# Mutating an antibody Fv against a lactose/cellobiose-specific PTS IIB subunit

The target was the lactose/cellobiose-specific IIB subunit of the PTS system from Bacillota.

Target sequence: MKKILIACGSGVATSTVANQKISAYLDEHGFAGKYKIEQCQVSEVVEKSGNVDFCVSTTLVSGDVKCPVLAGLPLLTGVGLDKLYASILEEMQK

Starting Fv, with each chain numbered sequentially: VH: QVQLVQSGAEVKKPGSSVKVSCKASGGNERVIVIHWVRQAPGQGLEYLGYIVIELGIPNYNEKFKGRVTITADKSTSTAYMELSSLRSEDTAVYYCARLEWDDSGSQIYYWGQGTMVTVSS VL: DVVMTQSPLSLPVTLGQPASISCRSSQSLESPYTPASLYWFQQRPGQSPRRLIYKASNRASGVPDRFSGSGSGTDFTLKISRVEAEDVGVYYCMQTYDDPPTFGQGTKLEIK

Co-folded model of the target and the binder:
Amino acid sequence: MKKILIACGSGVATSTVANQKISAYLDEHGFAGKYKIEQCQVSEVVEKSGNVDFCVSTTLVSGDVKCPVLAGLPLLTGVGLDKLYASILEEMQK
Amino acid sequence: QVQLVQSGAEVKKPGSSVKVSCKASGGNERVIVIHWVRQAPGQGLEYLGYIVIELGIPNYNEKFKGRVTITADKSTSTAYMELSSLRSEDTAVYYCARLEWDDSGSQIYYWGQGTMVTVSS
Amino acid sequence: DVVMTQSPLSLPVTLGQPASISCRSSQSLESPYTPASLYWFQQRPGQSPRRLIYKASNRASGVPDRFSGSGSGTDFTLKISRVEAEDVGVYYCMQTYDDPPTFGQGTKLEIK
């Protein structure tokens, strides 16, 4: 069971869109029921990073982060999305 | 119905700046992403950058970093692209394009009507 | 930046005949897990670009079935099985695999 943290620096809508896209992708690629997603604000990432397997953030994350952080903007913009999904699959297989 | 309406044509002198607006309406996506592209007369398409309107943080093609400023007003769903230190080579039609996603998760781009910017002395 | 190279740059075609446009990228546009982030746009004279093909081979809604896309890796092709007068314009490929998005130079299709 992988724990994934999704962080955005603004409103809930961007976190929800990112969650929906990651969930749909992982379910399509054989990970249905094998992960849990928590959404947070970027300011909470350092605190929560010790209890998750990796983080996807649509904004820059600063501080002593205890997990890998993937840049999540491609989930909104479509630019570089293939590379982001490849990185997410890599984290899922660790 | 997705619509992108851009501001009108502009004639500018070298060394000045121009700010083009793009108002988005309609569509099914809650998060609006606006990409900016230009096309010089008789030339191809050139990417400038994007903005996620809700986030207000732009990303630029490195080629234009320092001269292009992309901003947004989320209350009006409007993106702005400002180009400074204009030169004659900046004469182009400036397009905004909006990313939408189909039911299968594939990207669809809708284009604004274009804004002609002419830089002449 | 990923360089997108189209050929030919000028394509005169007789009405009703097929047309083929090549697009090559300076690096691969796909991974083992995802299809290519390669798009084709059509720009008719005096108009904005419009979506034609997405993810290398999928026709956008409202695009006639005489248009098809194919290819993978670094080599991609747009085909028109039977050119019609309304197909006159410039065709661009674009990649969004890597930042920034980049376009091919365009292929101008004309009726001869």

All structures, and every verdict on whether a mutation strengthened, weakened or preserved binding, were computed rather than measured.

## Heavy V33E/light D99L

After heavy V33E/light D99L, the predicted affinity was far lower than at the start. Heavy V33 had packed against target T77, and light D99 against target V79. The mutant could not be placed reliably, so its contacts were unknown. Burying a charge at heavy 33 was a plausible cause, though the two mutations were not separated.

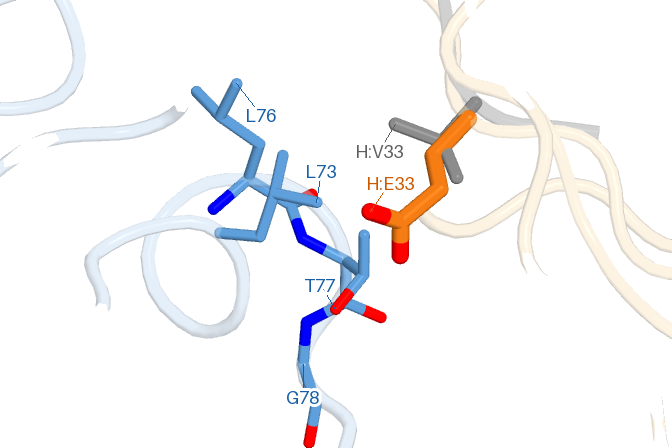
Heavy V33E laid onto the earlier pose near target L73, L76, T77 and G78, with the old side chain gray, the new one orange and target residues blue. Throughout, dashed lines are the polar contacts of just the one model drawn; the description keeps to bonds found in a majority of the models.

## Heavy L55E/light T34G

Checked in silico, heavy L55E/light T34G looked like a wash. The glutamate kept the leucine's packing against target T14 and added hydrogen bonds to S10 and T14, while the glycine gave up only glancing contacts. The new bonds may merely have repaid the cost of desolvating a carboxylate. The starting design stayed.

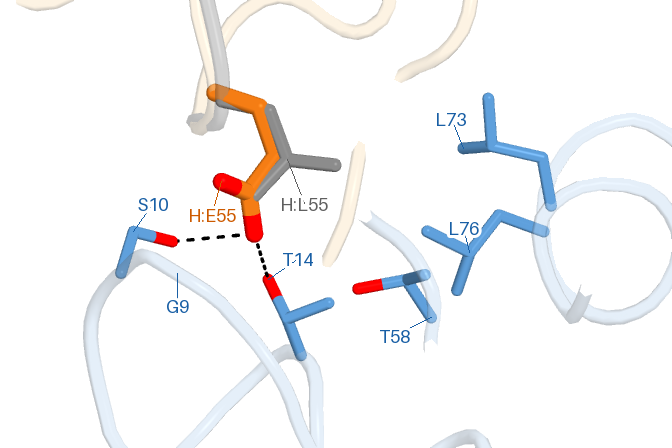
Heavy L55E with nearby target residues, including S10 and T14.

## Heavy R30P/light S31A

Heavy R30P/light S31A was predicted to stabilize the complex, and became the best design so far. Heavy 30 only grazed the target, at T16 before and V17 after. Light A31 settled against target D82, where serine had made no lasting contact, and neighbouring light P32 gained packing with target A86 and L89. Closer seating of CDR-L1 or a stiffer CDR-H1 could have accounted for the gain.

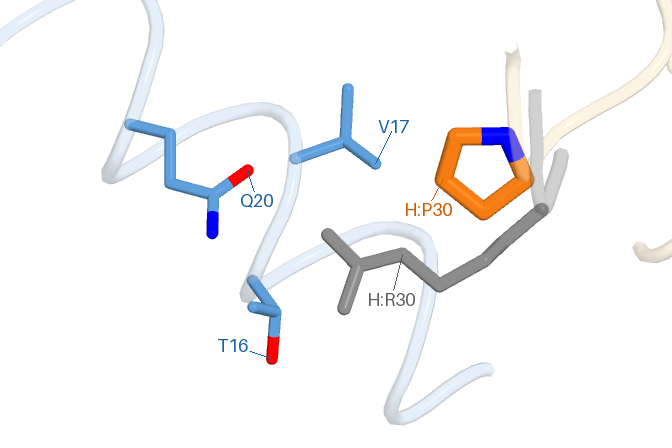
Heavy R30P beside target T16, V17 and Q20.

## Light A31R/K55N

After light A31R/K55N, the computed affinity fell below that of the best design so far. Arginine still lay against target D82, but the asparagine in CDR-L2 lost the lysine's salt bridge to that aspartate. Light P32 also came away from target A86 and L89, and light Y33 from L89, suggesting that the bulkier residue had shifted CDR-L1.

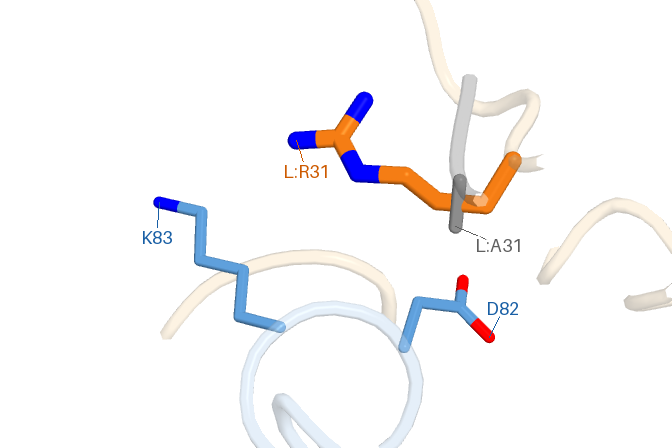
Light A31R beside target D82 and K83.

## Heavy V52W/light Y97W

In silico, heavy V52W/light Y97W looked like a downgrade. Heavy W52 packed against target T14, L73 and L76, where valine had only skimmed the surface. It seemed to crowd out its neighbours, however: heavy V31 lost target A13, and heavy E54 and L55 lost T14. Light W97 covered target D82 and K83 as tyrosine had, finding no new partner.

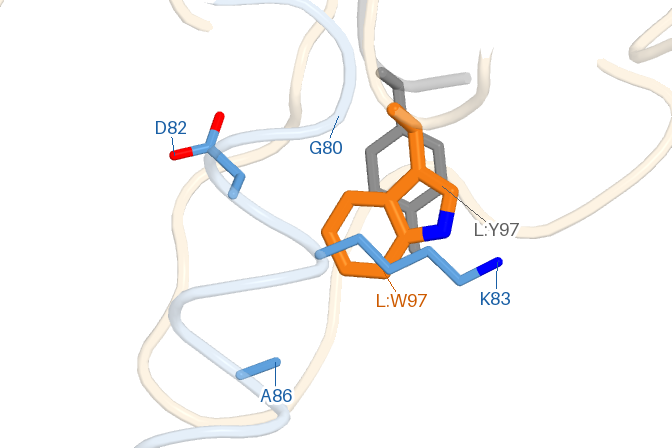
Light Y97W with target G80, D82, K83 and A86.

## Heavy H35V/L99Y

The modelled outcome of heavy H35V/L99Y was a less stable complex. Tyrosine in CDR-H3 kept the leucine's contact with target T77 and reached V79, while valine lost the histidine's faint touch on both. These contacts did not explain the decline. Both positions usually lie near the junction of the heavy and light domains, so internal packing may have suffered.

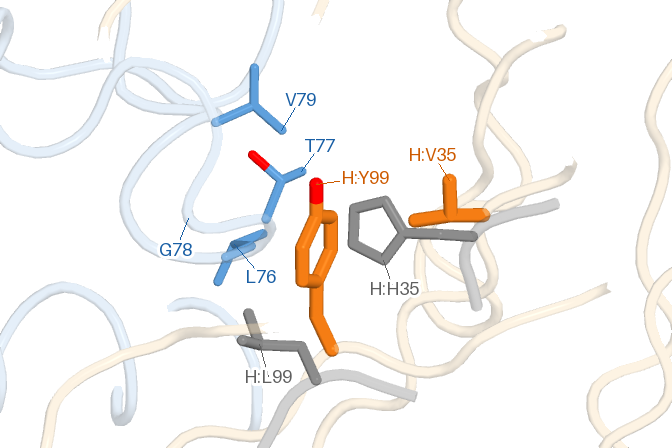
Heavy L99Y and H35V near target L76, T77, G78 and V79.

## Heavy E29D/light D99F

After heavy E29D/light D99F, the predicted affinity was higher, and both mutations were carried forward. Phenylalanine replaced a carboxylate against target V79, probably a better match for that nonpolar side chain. The shorter heavy D29 lost the salt bridge to target K21. Elsewhere, heavy V31 and V33 gained target L76 and heavy E54 gained G11, while CDR-H3 loosened from T77 and G78, so the benefit could not be pinned on one contact.

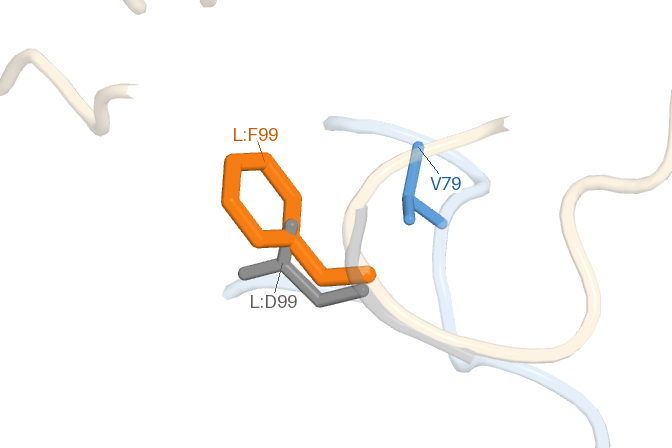
Light D99F beside target V79.

## Light T34Q/A36E

By computation, light T34Q/A36E looked like an upgrade, and it became the best design so far. Glutamine gave up the threonine's packing with target Y25 and hydrogen bond to D82. Where alanine had only brushed D82, glutamate lay along target L81, D82 and Y85 and bonded to D82 through its backbone. Heavy D29 also formed a salt bridge with target K21, and heavy H35 a hydrogen bond to the T77 backbone. Together these gains apparently outweighed having two carboxylates close together.

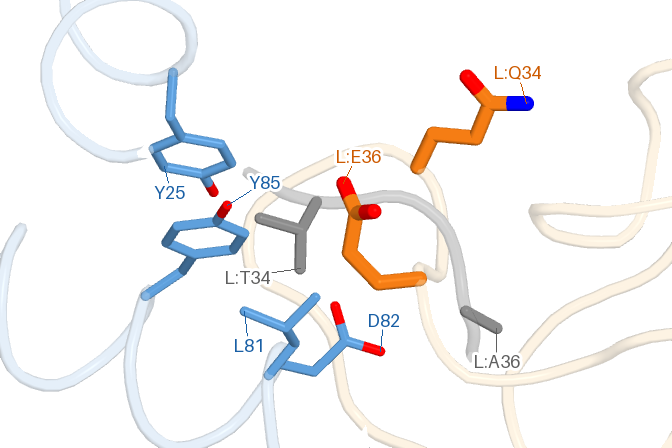
Light A36E and T34Q near target Y25, L81, D82 and Y85, with the old binder laid onto the new pose.

## Heavy H35S/L99N

Heavy H35S/L99N was predicted to destabilize the complex severely. Serine, presumably too short, lost the histidine's bond to the backbone of target T77. Asparagine only grazed target L76, much as leucine had grazed T77 and G78. The salt bridge to target K21 and some packing on L76 and A86 went too, hinting that these smaller polar residues supported the loops poorly.

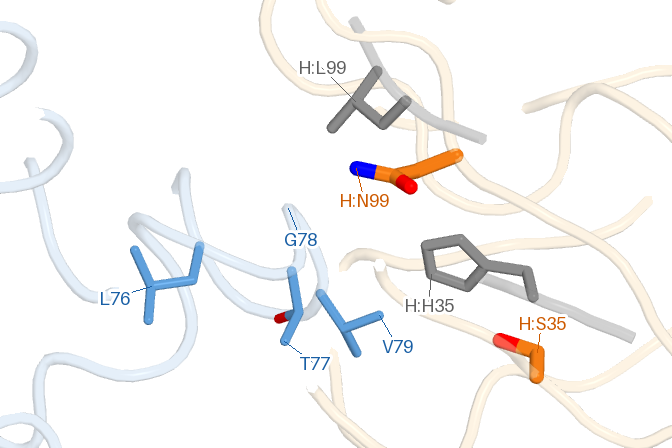
Heavy L99N and H35S with target L76, T77, G78 and V79.

## Heavy I57T/light Y33G

After heavy I57T/light Y33G, the expected affinity was lower. Heavy 57 had no persistent target contact in either form. The light Y33 ring had rested on target Y25, H29 and L89, whereas glycine scarcely reached H29. Losing that surface seemed the likelier cause, despite new contacts from light Q34 to target Y25 and light K55 to target D82.

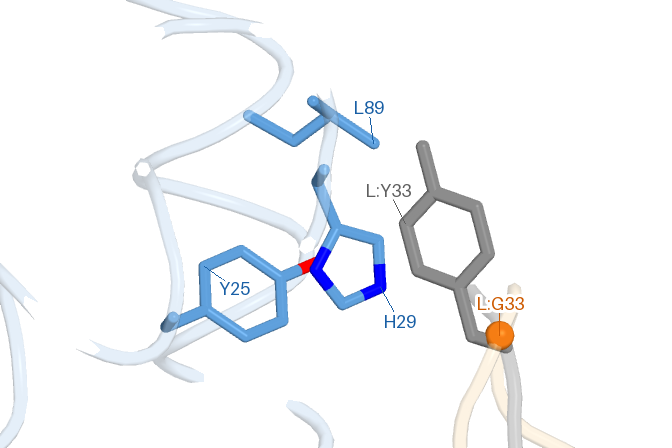
Light Y33G with target Y25, H29 and L89.

## Light Y33S/E36F

Checked in silico, light Y33S/E36F came out about even and was not kept. Serine lost all the tyrosine's contacts. Phenylalanine preserved the glutamate's packing and backbone bond, added target Y25 and removed the like charge beside D82. A gain at light 36 may have offset a loss at light 33, but neither was tested alone.

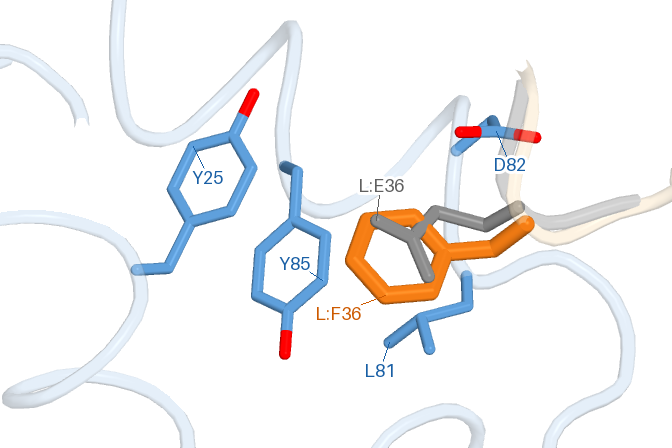
Light E36F among target Y25, L81, D82 and Y85.

## Heavy V33Y/light A31K

The computed outcome of heavy V33Y/light A31K was a far less stable complex. Valine had sat against target L76 and T77, and alanine against D82; the mutant gave no trustworthy pose to compare. Both replacements of heavy V33 had now ended this way, suggesting a site with little tolerance for charge or bulk, although the lysine may have contributed.

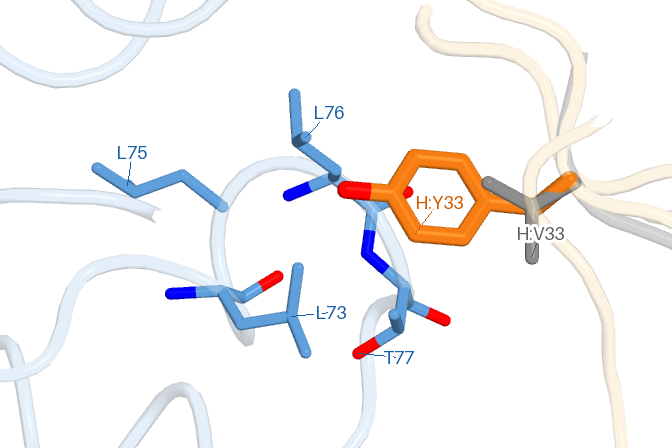
Heavy V33Y laid onto the earlier pose near target L73, L75, L76 and T77.

## Heavy L99V/light E36A

After heavy L99V/light E36A, the modelled affinity dropped. Heavy 99 stayed at the fringe of the target. Returning light 36 to alanine relieved the like-charge pairing but removed the packing on target L81, D82 and Y85 and the backbone bond. CDR-H1 also lost contacts with target A13, K21 and T77. This fitted a preference for a larger side chain at light 36, without isolating it.

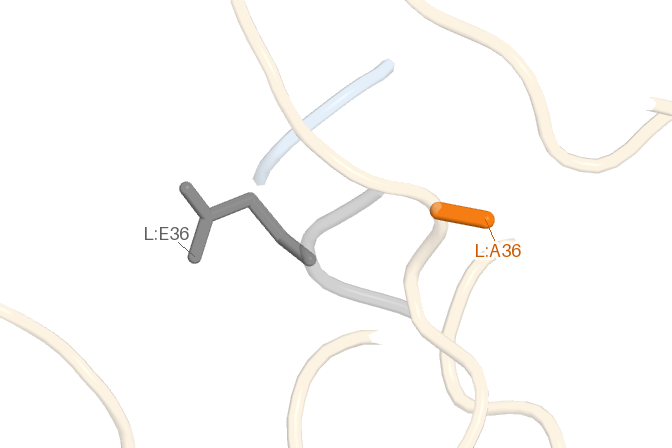
Light E36A, with the old binder laid onto the new pose and no target residue near enough to draw.

## Light Q34R/Y97E

In silico, light Q34R/Y97E looked like a step down. Arginine made a salt bridge to target E28, where glutamine had only brushed D82. Glutamate kept the tyrosine's packing partners, target D82 and K83, and added hydrogen bonds to the backbone from G80 to K83. It also put a negative charge beside D82, and light P101 lost target V79. Desolvation and the missing ring may have cost more than the bonds returned.

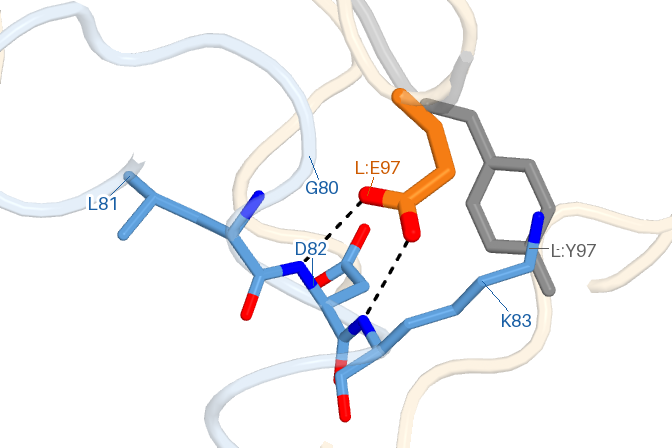
Light Y97E with target G80, L81, D82 and K83.

## Heavy Y109L/light P101L

Heavy Y109L/light P101L was predicted to weaken the complex greatly. Heavy 109 lost a marginal contact with target T77, and light 101 still packed against V79, so the local contacts explained little. CDR-H1 lost contacts with target A13, K21 and L76. The tyrosine and proline may have helped shape their CDR3 loops and the pairing of the domains.

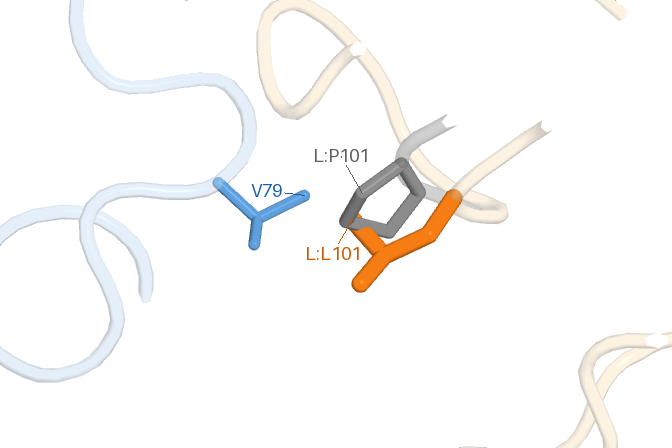
Light P101L beside target V79.

## Heavy Y50F/Y109F

After heavy Y50F/Y109F, the predicted affinity was much lower, although only two hydroxyls had gone. Heavy F50 kept target T77 and added L73, heavy F109 lost its slight touch on T77, and heavy P30 left target A13. The contacts did not account for so large a fall; one or both hydroxyls may have made bonds within the Fv.

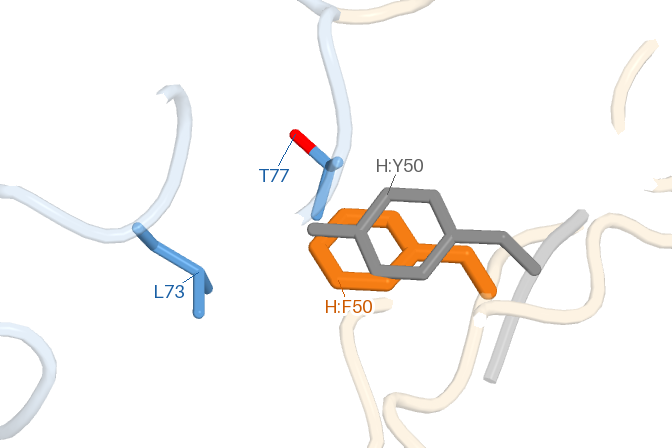
Heavy Y50F beside target L73 and T77.

## Light S37T/Y97Q

Checked computationally, light S37T/Y97Q looked like a major downgrade. Threonine retained both of the serine's hydrogen bonds to target D82 and added packing on L81 and D82. Glutamine still lay against target D82 and K83, and now bonded to their backbone and that of G80. Heavy V33 lost target L76, but otherwise the contacts offered no explanation. The extra methyl or the absent ring may have disturbed the fit.

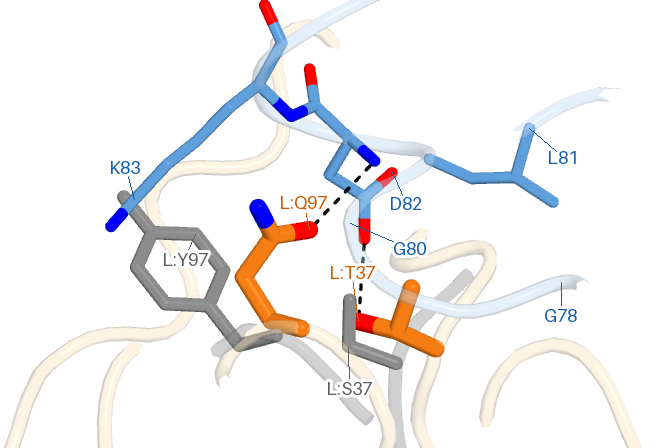
Light Y97Q and S37T with target G78, G80, L81, D82 and K83.

## Heavy D29E/light Y97Q

The predicted outcome of heavy D29E/light Y97Q was a less stable complex. Either acid at heavy 29 formed the salt bridge with target K21. Glutamine this time packed only against target K83, where tyrosine had also covered D82. That pointed to light 97, consistent with the decline of every mutant that replaced this tyrosine.

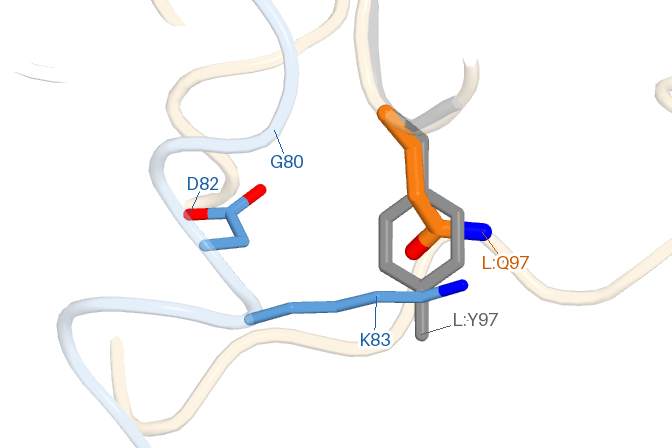
Light Y97Q with target G80, D82 and K83.

## The final design and what the target wants

The best design overall carried heavy E29D/R30P and light S31A/T34Q/A36E/D99F. It was predicted to bind far better than the start, with a confidently modelled interface.

Final sequence: VH: QVQLVQSGAEVKKPGSSVKVSCKASGGNDPVIVIHWVRQAPGQGLEYLGYIVIELGIPNYNEKFKGRVTITADKSTSTAYMELSSLRSEDTAVYYCARLEWDDSGSQIYYWGQGTMVTVSS VL: DVVMTQSPLSLPVTLGQPASISCRSSQSLEAPYQPESLYWFQQRPGQSPRRLIYKASNRASGVPDRFSGSGSGTDFTLKISRVEAEDVGVYYCMQTYDFPPTFGQGTKLEIK

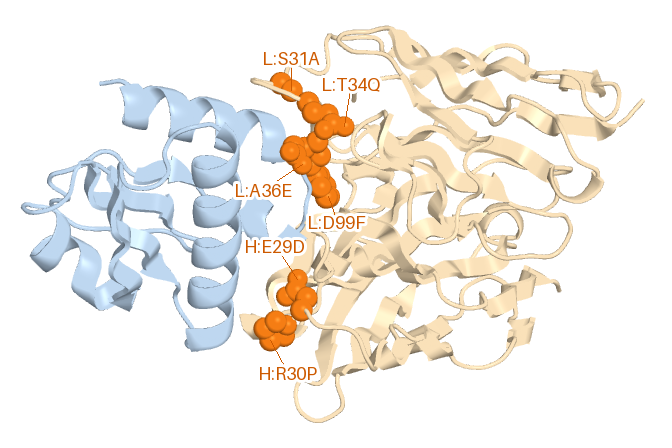
The whole final complex, with the target pale blue, the binder pale orange and side chains that differ from the start as orange spheres.

The predictions favored a binder built around the target stretch from L76 to K83. Because mutations came in pairs, the preferences at single positions remained inferences.

On the heavy chain, target L76 and T77 suited a compact nonpolar valine at 33, with Y50 alongside and H35 bonding to the T77 backbone. Heavy P30 and V31 covered the target helix around A13 and V17, while an acid at heavy 29 and the ring of heavy W101 met target K21.

On the light chain, the predictions favored nonpolar F99 and P101 against target V79, tyrosine at 97 over D82 and K83, and an acid at 98 to pair with K83. Target D82 took hydrogen bonds from light S37 and packing from a small light A31. Target L81 and Y85 suited a sizeable side chain at light 36, and light P32 and the Y33 ring covered the patch formed by target Y25, H29, A86 and L89.

The predictions argued against charge or bulk at heavy 33, tryptophan at heavy 52 and long basic residues at light 31. They also disfavored replacing light Y97 or heavy H35, L99 and Y109, even though the last two hardly met the target. Extra hydrogen bonds were no guarantee of stronger predicted binding, whereas every mutant carried forward had added packing against hydrophobic target residues.